# Design review: a nanobody against a KTSC domain-containing protein

The target is a KTSC domain-containing protein from Actinomycetota.

Target sequence, possibly one domain of the protein: MIDVRMVPVASSNLAEVGYEGGNLYVRFRSGGLYVYSGVPPATHAALMGAASKGSYLHRFVKLFHPCRRVG

Starting nanobody, numbered sequentially along the chain: QVQLQESGGGLVQPGGSLTLSCAASGYIDDVVIYGWFRQAPGKENEGVAAIDIKTGETTYADSVKGRFTISRDNAKDTVYLRMNSLKPEDTAIYYCASDLDYGRPGTEFEYWGQGTQVTVSS

A model of the two together, with the target as the first chain:
């Protein structure tokens, strides 16, 4: 069970996003909760402001940061 | 359902240039993103560059920014990686990869090529 505040987001692909201590938590609308490690705060902020969060996640987070499923 | 084939790798001296090509075939109309990854001997696979097909936006790893350019030929369904000012640390197998869905979770793109070797050595 994670103890990170998850924030619902306007996205056809992502349901919720959380961030704590360099760990970016993403709940996908397809299911599953994943954490990407080593994510700078600036990347999290840019993701939250992106017009297409799915595209941003792929181009900046998925391309560069390792990930594991946590729920 | 998507096939990717890289070409253009080879041996080059430091400071030189190469352009890699990735020919995409199959059910490619739904592809949303292409990326280039590389794996040096004994190292983990790392992302190099990506291009979003819907928006044209590009992203680069800091280690290659200003030296590498990703682009796409819409008429030929080919993605390129133009590599300038090559350094020995760019030596790796380079892989083309693609995804059909912005919502695909996890670390891996769905489709991958077989890789092309780039060696930068004097």
């Amino acid at each position: 069970m994670i103890d990170v505040r998850m924030v619902p987001v306007a996205s056809s692909n992502l349901a919720e996003v959380g961030y704590e201590g360099g760990n970016l938590y993403v709940r996908f609308r397809s299911g599953g909760l994943y954490v990407y490690s080593g994510v700078p705060p600036a990347t999290h902020a840019a993701l939250m402001g992106a017009a297409s969060k799915g595209s941003y996640l792929h181009r900046f987070v998925k391309l560069f940061h390792p990930c594991r499923r946590v729920g | 359902q998507v096939q990717l084939q890289e070409s253009g790798g080879g041996l080059v001296q430091p400071g030189g240039s190469l352009t890699l090509s990735c020919a995409a075939s199959g059910y490619i109309d739904d592809v949303v993103i292409y990326g280039w990854f590389r794996q040096a001997p004994g190292k983990e696979n790392e992302g190099v560059a990506a291009i979003d097909i819907k928006t044209g936006e590009t992203t680069y790893a800091d280690s290659v920014k200003g030296r590498f350019t990703i682009s796409r030929d819409n008429a030929k369904d080919t993605v390129y990686l133009r590599m300038n000012s090559l350094k020995p640390e760019d030596t790796a197998i380079y892989y083309c990869a693609s995804d059909l869905d912005y919502g695909r979770p996890g670390t891996e793109f769905e489709y991958w090529g077989q890789g092309t070797q780039v060696t930068v050595s004097s």

All structures and effects on binding here are computed rather than measured, and they may be mistaken.

## CDR2 and CDR3 along the target's helical face

With T59S, D99S and Y102R, the predicted association of the binder with the target deteriorates. In the starting design, which is the first baseline, binder T59 in CDR2 hydrogen-bonds to target R59 and packs against target R59, F60 and F64. In CDR3, D99 hydrogen-bonds to target H58 and forms a salt bridge with target K62, while Y102 lies against target G54 and S55. The variant has no reliable pose, so its contacts are unknown and the loss cannot be assigned to one mutation.

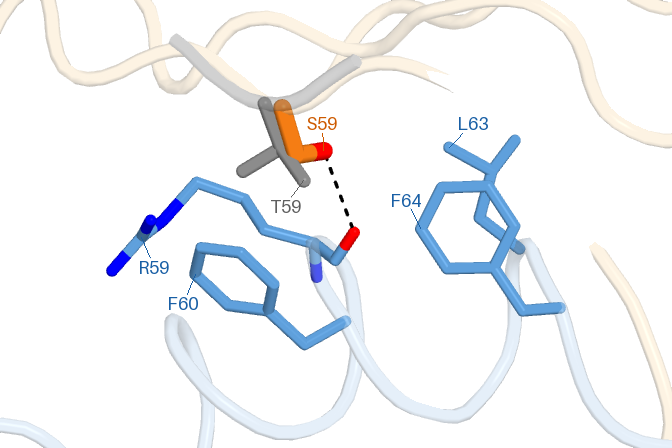
T59S beside target R59, F60, L63 and F64, with the old side chain in gray, the new one in orange and target residues in blue. The close-ups each come from a single predicted structure, whose polar contacts are dashed; the text follows the consensus of the predictions, so the two can differ.

The binder with T59R, D101N and G103L is expected to bind less avidly than the baseline. Before the change, binder D101 makes a backbone hydrogen bond to target H58, and binder G103 grazes target N13, F28, S30 and H58. The variant cannot be placed with confidence. An arginine next to target R59 could be repelled, and a leucine could restrict the CDR3 loop, but neither is tested alone.

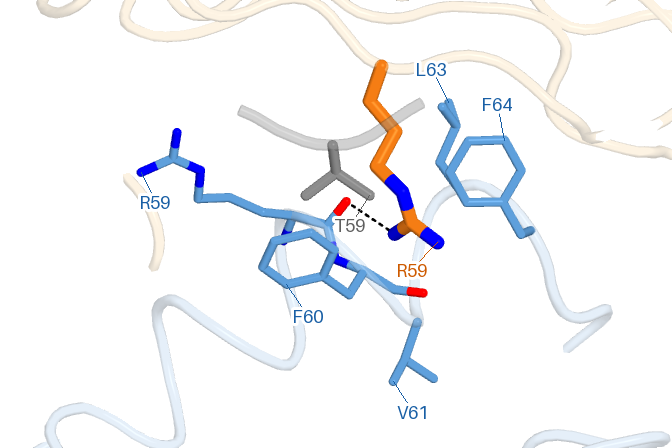
T59R with target R59, F60, V61, L63 and F64.

The F109D mutation compromises predicted affinity for the target. Binder F109 in CDR3 packs against target K62. Aspartate might in principle pair with that lysine, yet no dependable pose emerges. The likely inference is that this position needs a broad surface against the lysine's hydrocarbon stem more than it needs an opposite charge.

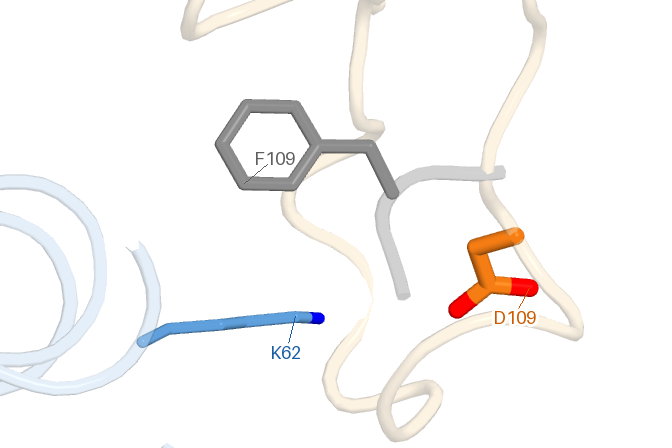
F109D beside target K62, with the variant laid onto the earlier design's pose.

With T58Q, G103D and F109Y, the modelled association seems to hold. Binder Y109 keeps the packing against target K62 and adds a hydrogen bond to the backbone of target H58, consistent with an aromatic ring suiting this position. Binder D103 now rests against target N13, and binder T59 gains contact with target L63. Binder Q58, like the threonine before it, only skims target R59. The added contacts bring no net benefit, and the baseline stays.

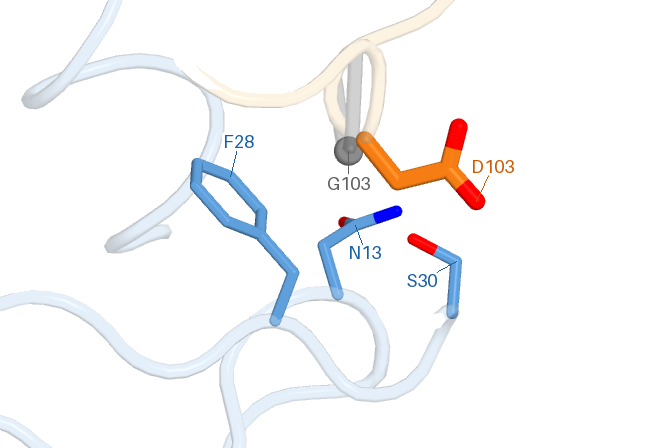
G103D with target N13, F28 and S30.

The binder with I33D, E57Q and T59R is predicted to bind less avidly than the baseline. Binder I33 in CDR1 packs against target H58 and R59, and binder E57 in CDR2 forms a salt bridge with that same arginine. The variant, whose pose is uncertain, gives up both the hydrophobic side chain and the glutamate's charge. T59R has now appeared in two unfavorable variants, which makes it suspect without isolating it.

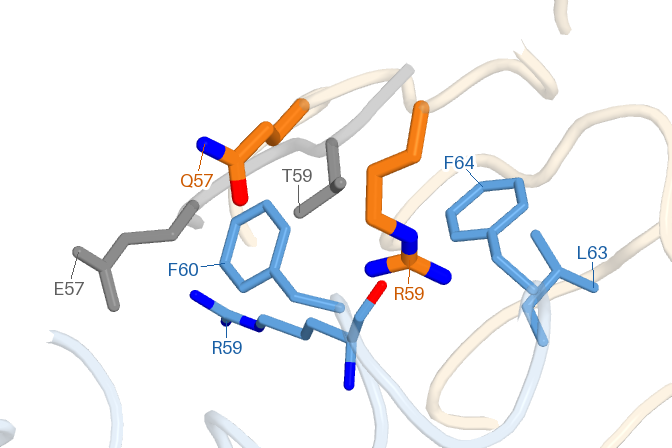
T59R and E57Q with target R59, F60, L63 and F64.

The T59S mutation on its own boosts predicted affinity and enters the baseline. Binder S59 hydrogen-bonds to the backbone of target R59 and still packs against target R59 and F60, though no longer against F64. Binder F109 also gains contact with target H58. Dropping the methyl group while keeping the hydroxyl may let CDR2 sit more comfortably on the helix. The result also points to D99S, Y102R or both as the liability in the first variant.

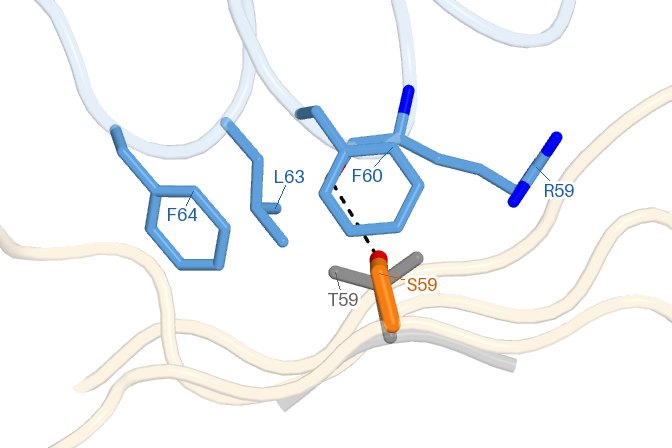
T59S with target R59, F60, L63 and F64.

## Contacts around target S55, K62 and L63

With S59T and R104P, the computed association deteriorates sharply, and no trustworthy pose remains. S59T undoes the preceding gain, but threonine was compatible with a defined interface in the starting design, so the proline probably adds damage. Binder R104 in CDR3 makes a backbone hydrogen bond to target K62. Proline restricts backbone geometry and has no amide hydrogen, so it could distort this part of the loop.

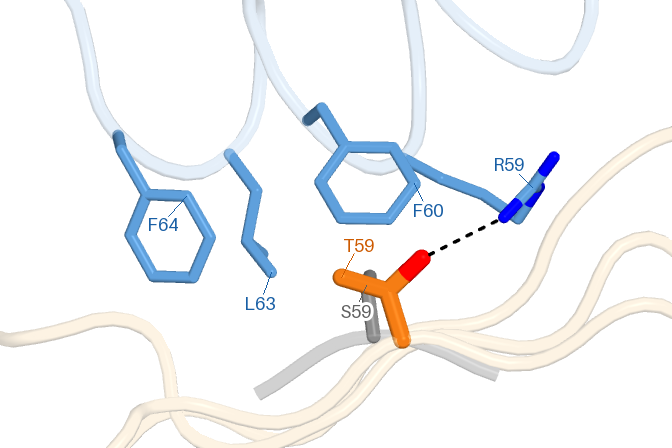
S59T with target R59, F60, L63 and F64.

The binder with D52P and D99T is expected to bind far less avidly than the baseline. Binder D52 in CDR2 hydrogen-bonds to target S55, and binder D99 engages both target H58 and K62. The new contacts cannot be read with confidence. Threonine cannot preserve the salt bridge, and proline may deform CDR2, so either could be responsible. Both replacements of D99 so far belong to unfavorable variants, each alongside other changes.

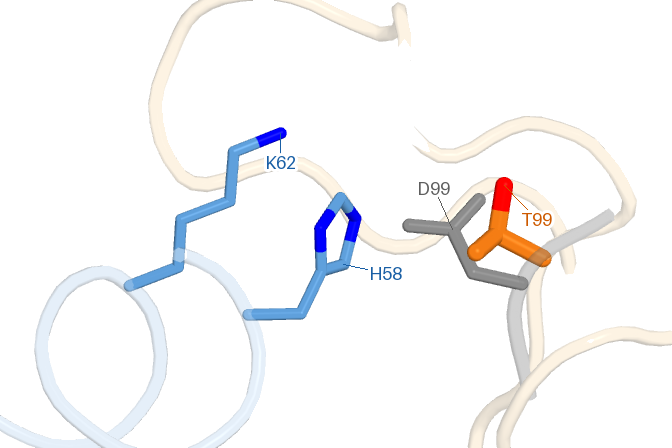
D99T with target H58 and K62.

Together, D52N, R104I and T107I severely compromise predicted affinity. In the baseline, these positions supply the hydrogen bond to target S55, a backbone hydrogen bond to target K62 and packing against target P66 and C67. The variant finds no convincing placement. Two hydrophobic, beta-branched isoleucines may disfavor the bound shape of CDR3, or binder position 52 may need its carboxylate.

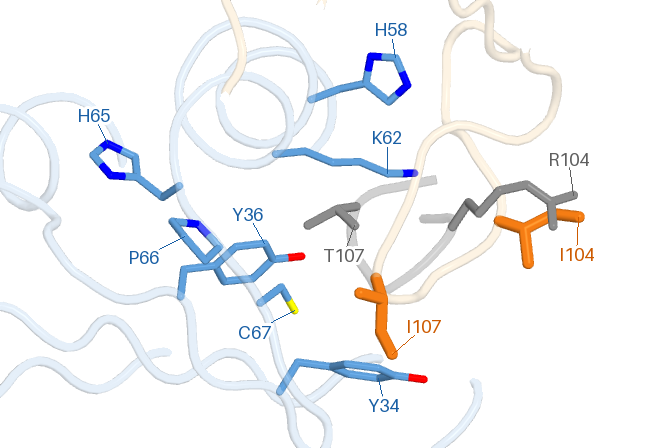
T107I and R104I with target Y34, Y36, K62, P66 and C67 among the residues drawn.

With A50M, the predicted association deteriorates greatly. Binder A50 in CDR2 packs against target L63, as does binder framework residue F37. Methionine is hydrophobic too, but this single change leaves the binder without a reliable pose. The simplest inference is that the space beside target L63 fits a methyl group and has no room for a long side chain.

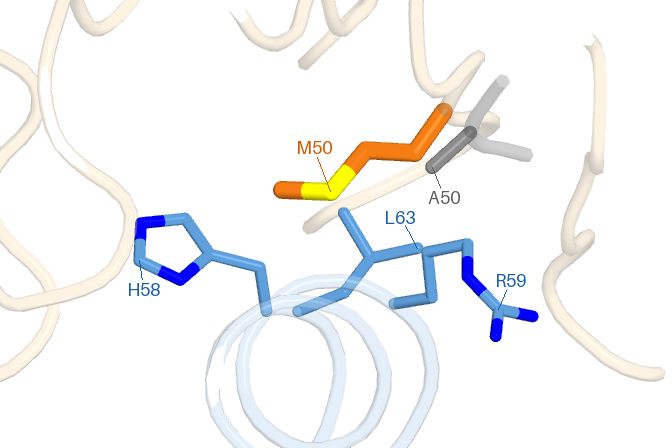
A50M with target H58, R59 and L63.

## CDR3 at the target's strands, and the neighboring loops

The binder with T107D is expected to bind more avidly than the baseline, and the mutation is carried forward. Binder D107 keeps the threonine's packing against target P66 and C67 and adds a hydrogen bond to the backbone of C67, a strand residue. A carboxylate is a good acceptor for an exposed backbone amide, which plausibly explains the gain.

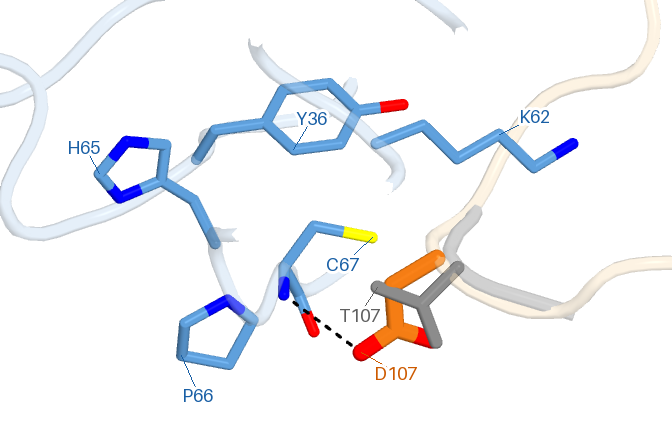
T107D with target Y36, K62, H65, P66 and C67.

The V31I mutation leaves predicted affinity about where it was. Neither valine nor isoleucine at this CDR1 position makes lasting contact with the target, so the extra carbon appears to have nothing to engage. The baseline keeps V31.

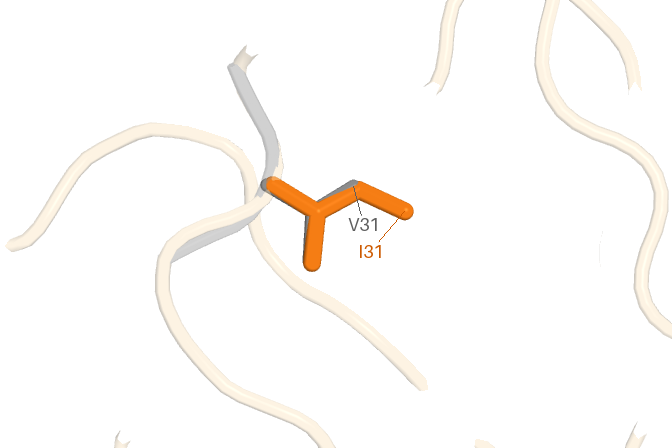
V31I, with no target residue close enough to be drawn.

With S59N and D101E, the modelled association deteriorates markedly, and the pose becomes uncertain. Binder S59 bonds to the backbone of target R59, where the larger asparagine may not fit. Binder D101 makes a backbone hydrogen bond to target H58, and glutamate keeps its charge while lengthening the side chain. Crowding at binder position 59 would agree with the earlier variants, but D101E cannot be cleared.

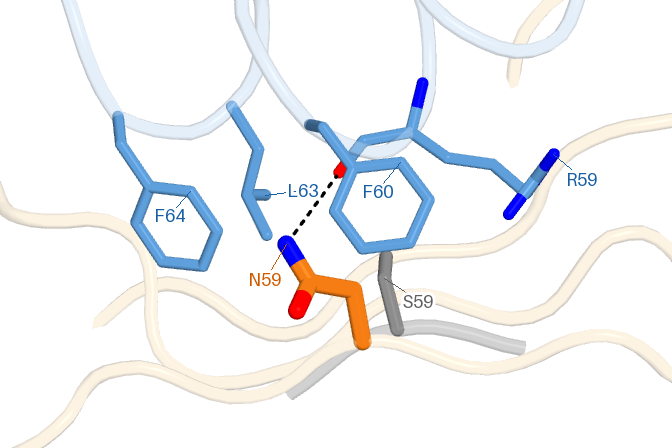
S59N with target R59, F60, L63 and F64.

The binder with I28V, D107G and E108N is predicted to bind more avidly than the baseline, and all three mutations are kept. Binder position 28 in CDR1 has no persistent target contact before or after. Binder G107 gives up the aspartate's packing and hydrogen bond and only brushes target Y36, K62 and C67. Binder N108 just grazes target K62, where E108 made a backbone hydrogen bond.

These contacts do not explain the improvement. Glycine may let the loop adopt a less strained turn, but no single mutation can take the credit.

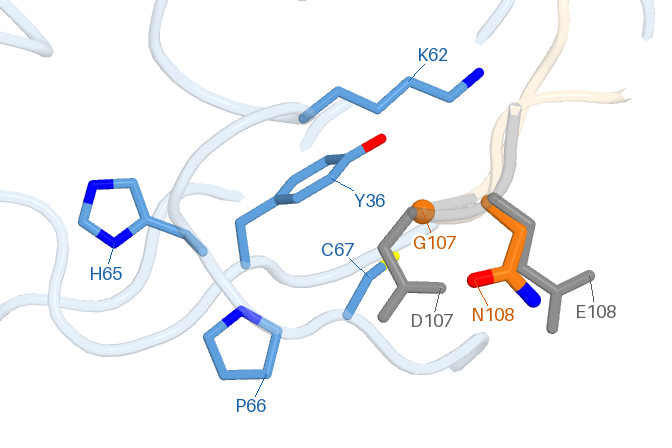
D107G and E108N with target Y36, K62, H65, P66 and C67.

The Y102L and R104E mutations compromise predicted affinity. Binder E104 removes a positive charge from beside target K62 and hydrogen-bonds to target S30, but loses the backbone bond that R104 made to K62. Binder L102 loses the tyrosine's packing against target G54 and S55 and its backbone bond to H58, and only skims target N13 and F28.

The rest of CDR3 shifts as well. Binder G106 and G107 gain backbone hydrogen bonds to target K62 and Y36, respectively, while binder P105 loses its packing with target F28 and binder F109 its packing with target H58. The new polar contacts apparently do not repay these losses, and the baseline stays.

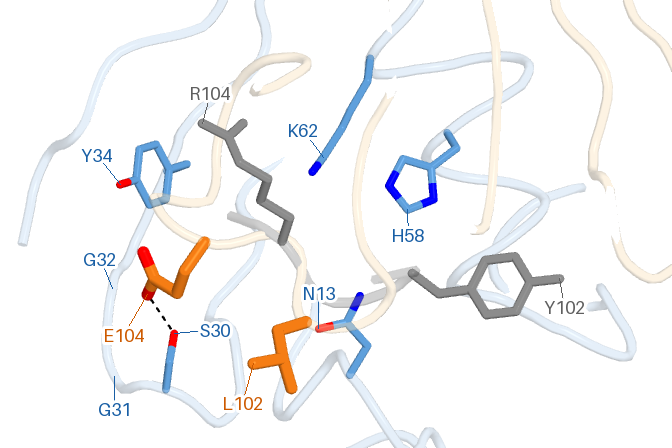
R104E and Y102L with target N13, S30, Y34, H58 and K62 among the residues drawn.

## CDR1 and CDR2 around target R59

With S59K, the computed association deteriorates steeply, and the binder cannot be placed reliably. Serine at this position packs against target R59 and F60 and bonds to the backbone of R59. Lysine brings both length and positive charge next to that arginine, so crowding and repulsion are both plausible. This single mutation supports the pattern suggested by the variants carrying arginine or asparagine here.

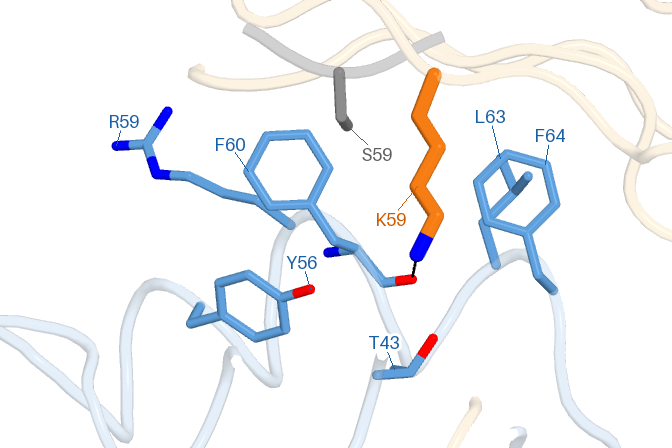
S59K with target Y56, R59, F60, L63 and F64 among the residues drawn.

The binder with Y34V and E57D is expected to bind more avidly than the baseline, and both mutations are retained. Binder position 34 in CDR1 makes no stable target contact with either side chain. Binder D57 still packs against target R59 but lacks the glutamate's salt bridge, and binder I33 also loses its packing with that arginine. The contacts offer no clear reason for the gain, which could come from either mutation, perhaps through the way the binder supports its own loops.

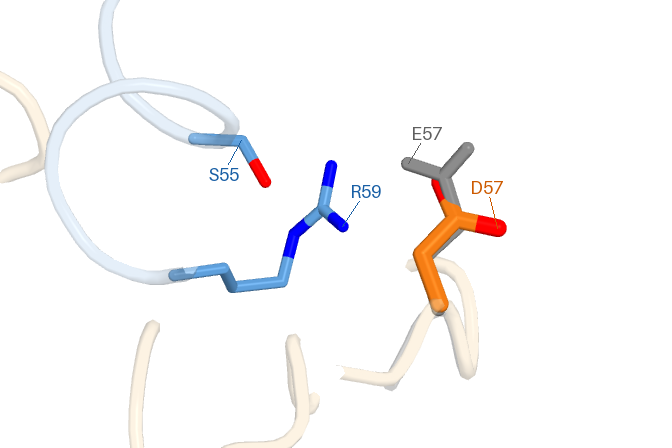
E57D with target S55 and R59.

## The interface as a whole

The best design overall carries I28V, Y34V, E57D, T59S, T107G and E108N. It is predicted to bind far better than the starting nanobody, and its interface is modelled with confidence.

Final sequence: QVQLQESGGGLVQPGGSLTLSCAASGYVDDVVIVGWFRQAPGKENEGVAAIDIKTGDTSYADSVKGRFTISRDNAKDTVYLRMNSLKPEDTAIYYCASDLDYGRPGGNFEYWGQGTQVTVSS

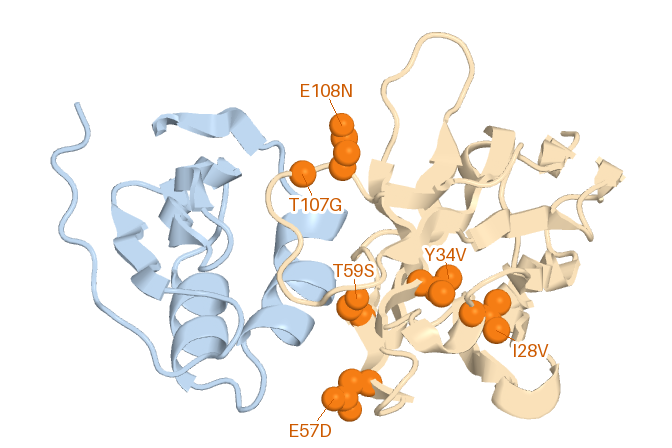
The whole final complex, with the target in pale blue, the binder in pale orange and the side chains that differ from the start as orange spheres.

The predictions favor a binder that fits closely against the target's helical residues from G54 to F64, with small side chains at two CDR2 positions. Single mutations give the clearest evidence: alanine is preferred to methionine at binder position 50, against target L63, and serine to threonine or lysine at binder position 59, against target R59 and F60. Binder framework residues F37 and A61 add hydrophobic contact with target L63 and F64, though neither is varied.

Around target H58 and K62, the predictions favor an aromatic ring at binder position 109, where phenylalanine serves and tyrosine appears tolerated. They also support keeping the binder's hydrophobic I33, acidic D52 and D99, aromatic Y102 and backbone-bonded R104, although these change only in combinations. Toward the strands, binder P105 packs against target F28 and Y34, and binder G106 makes a backbone hydrogen bond to target Y36. Binder position 107 is more permissive: aspartate improves on threonine, and glycine does well alongside V28 and N108.

The changes to avoid, on these predictions, are bulk at binder position 50, bulk or positive charge at 59, aspartate at 109, and probably proline at 52 or 104. A salt bridge from binder position 57 appears dispensable, and extra hydrogen bonds do not reliably raise predicted affinity, especially when they come at the cost of CDR3 packing.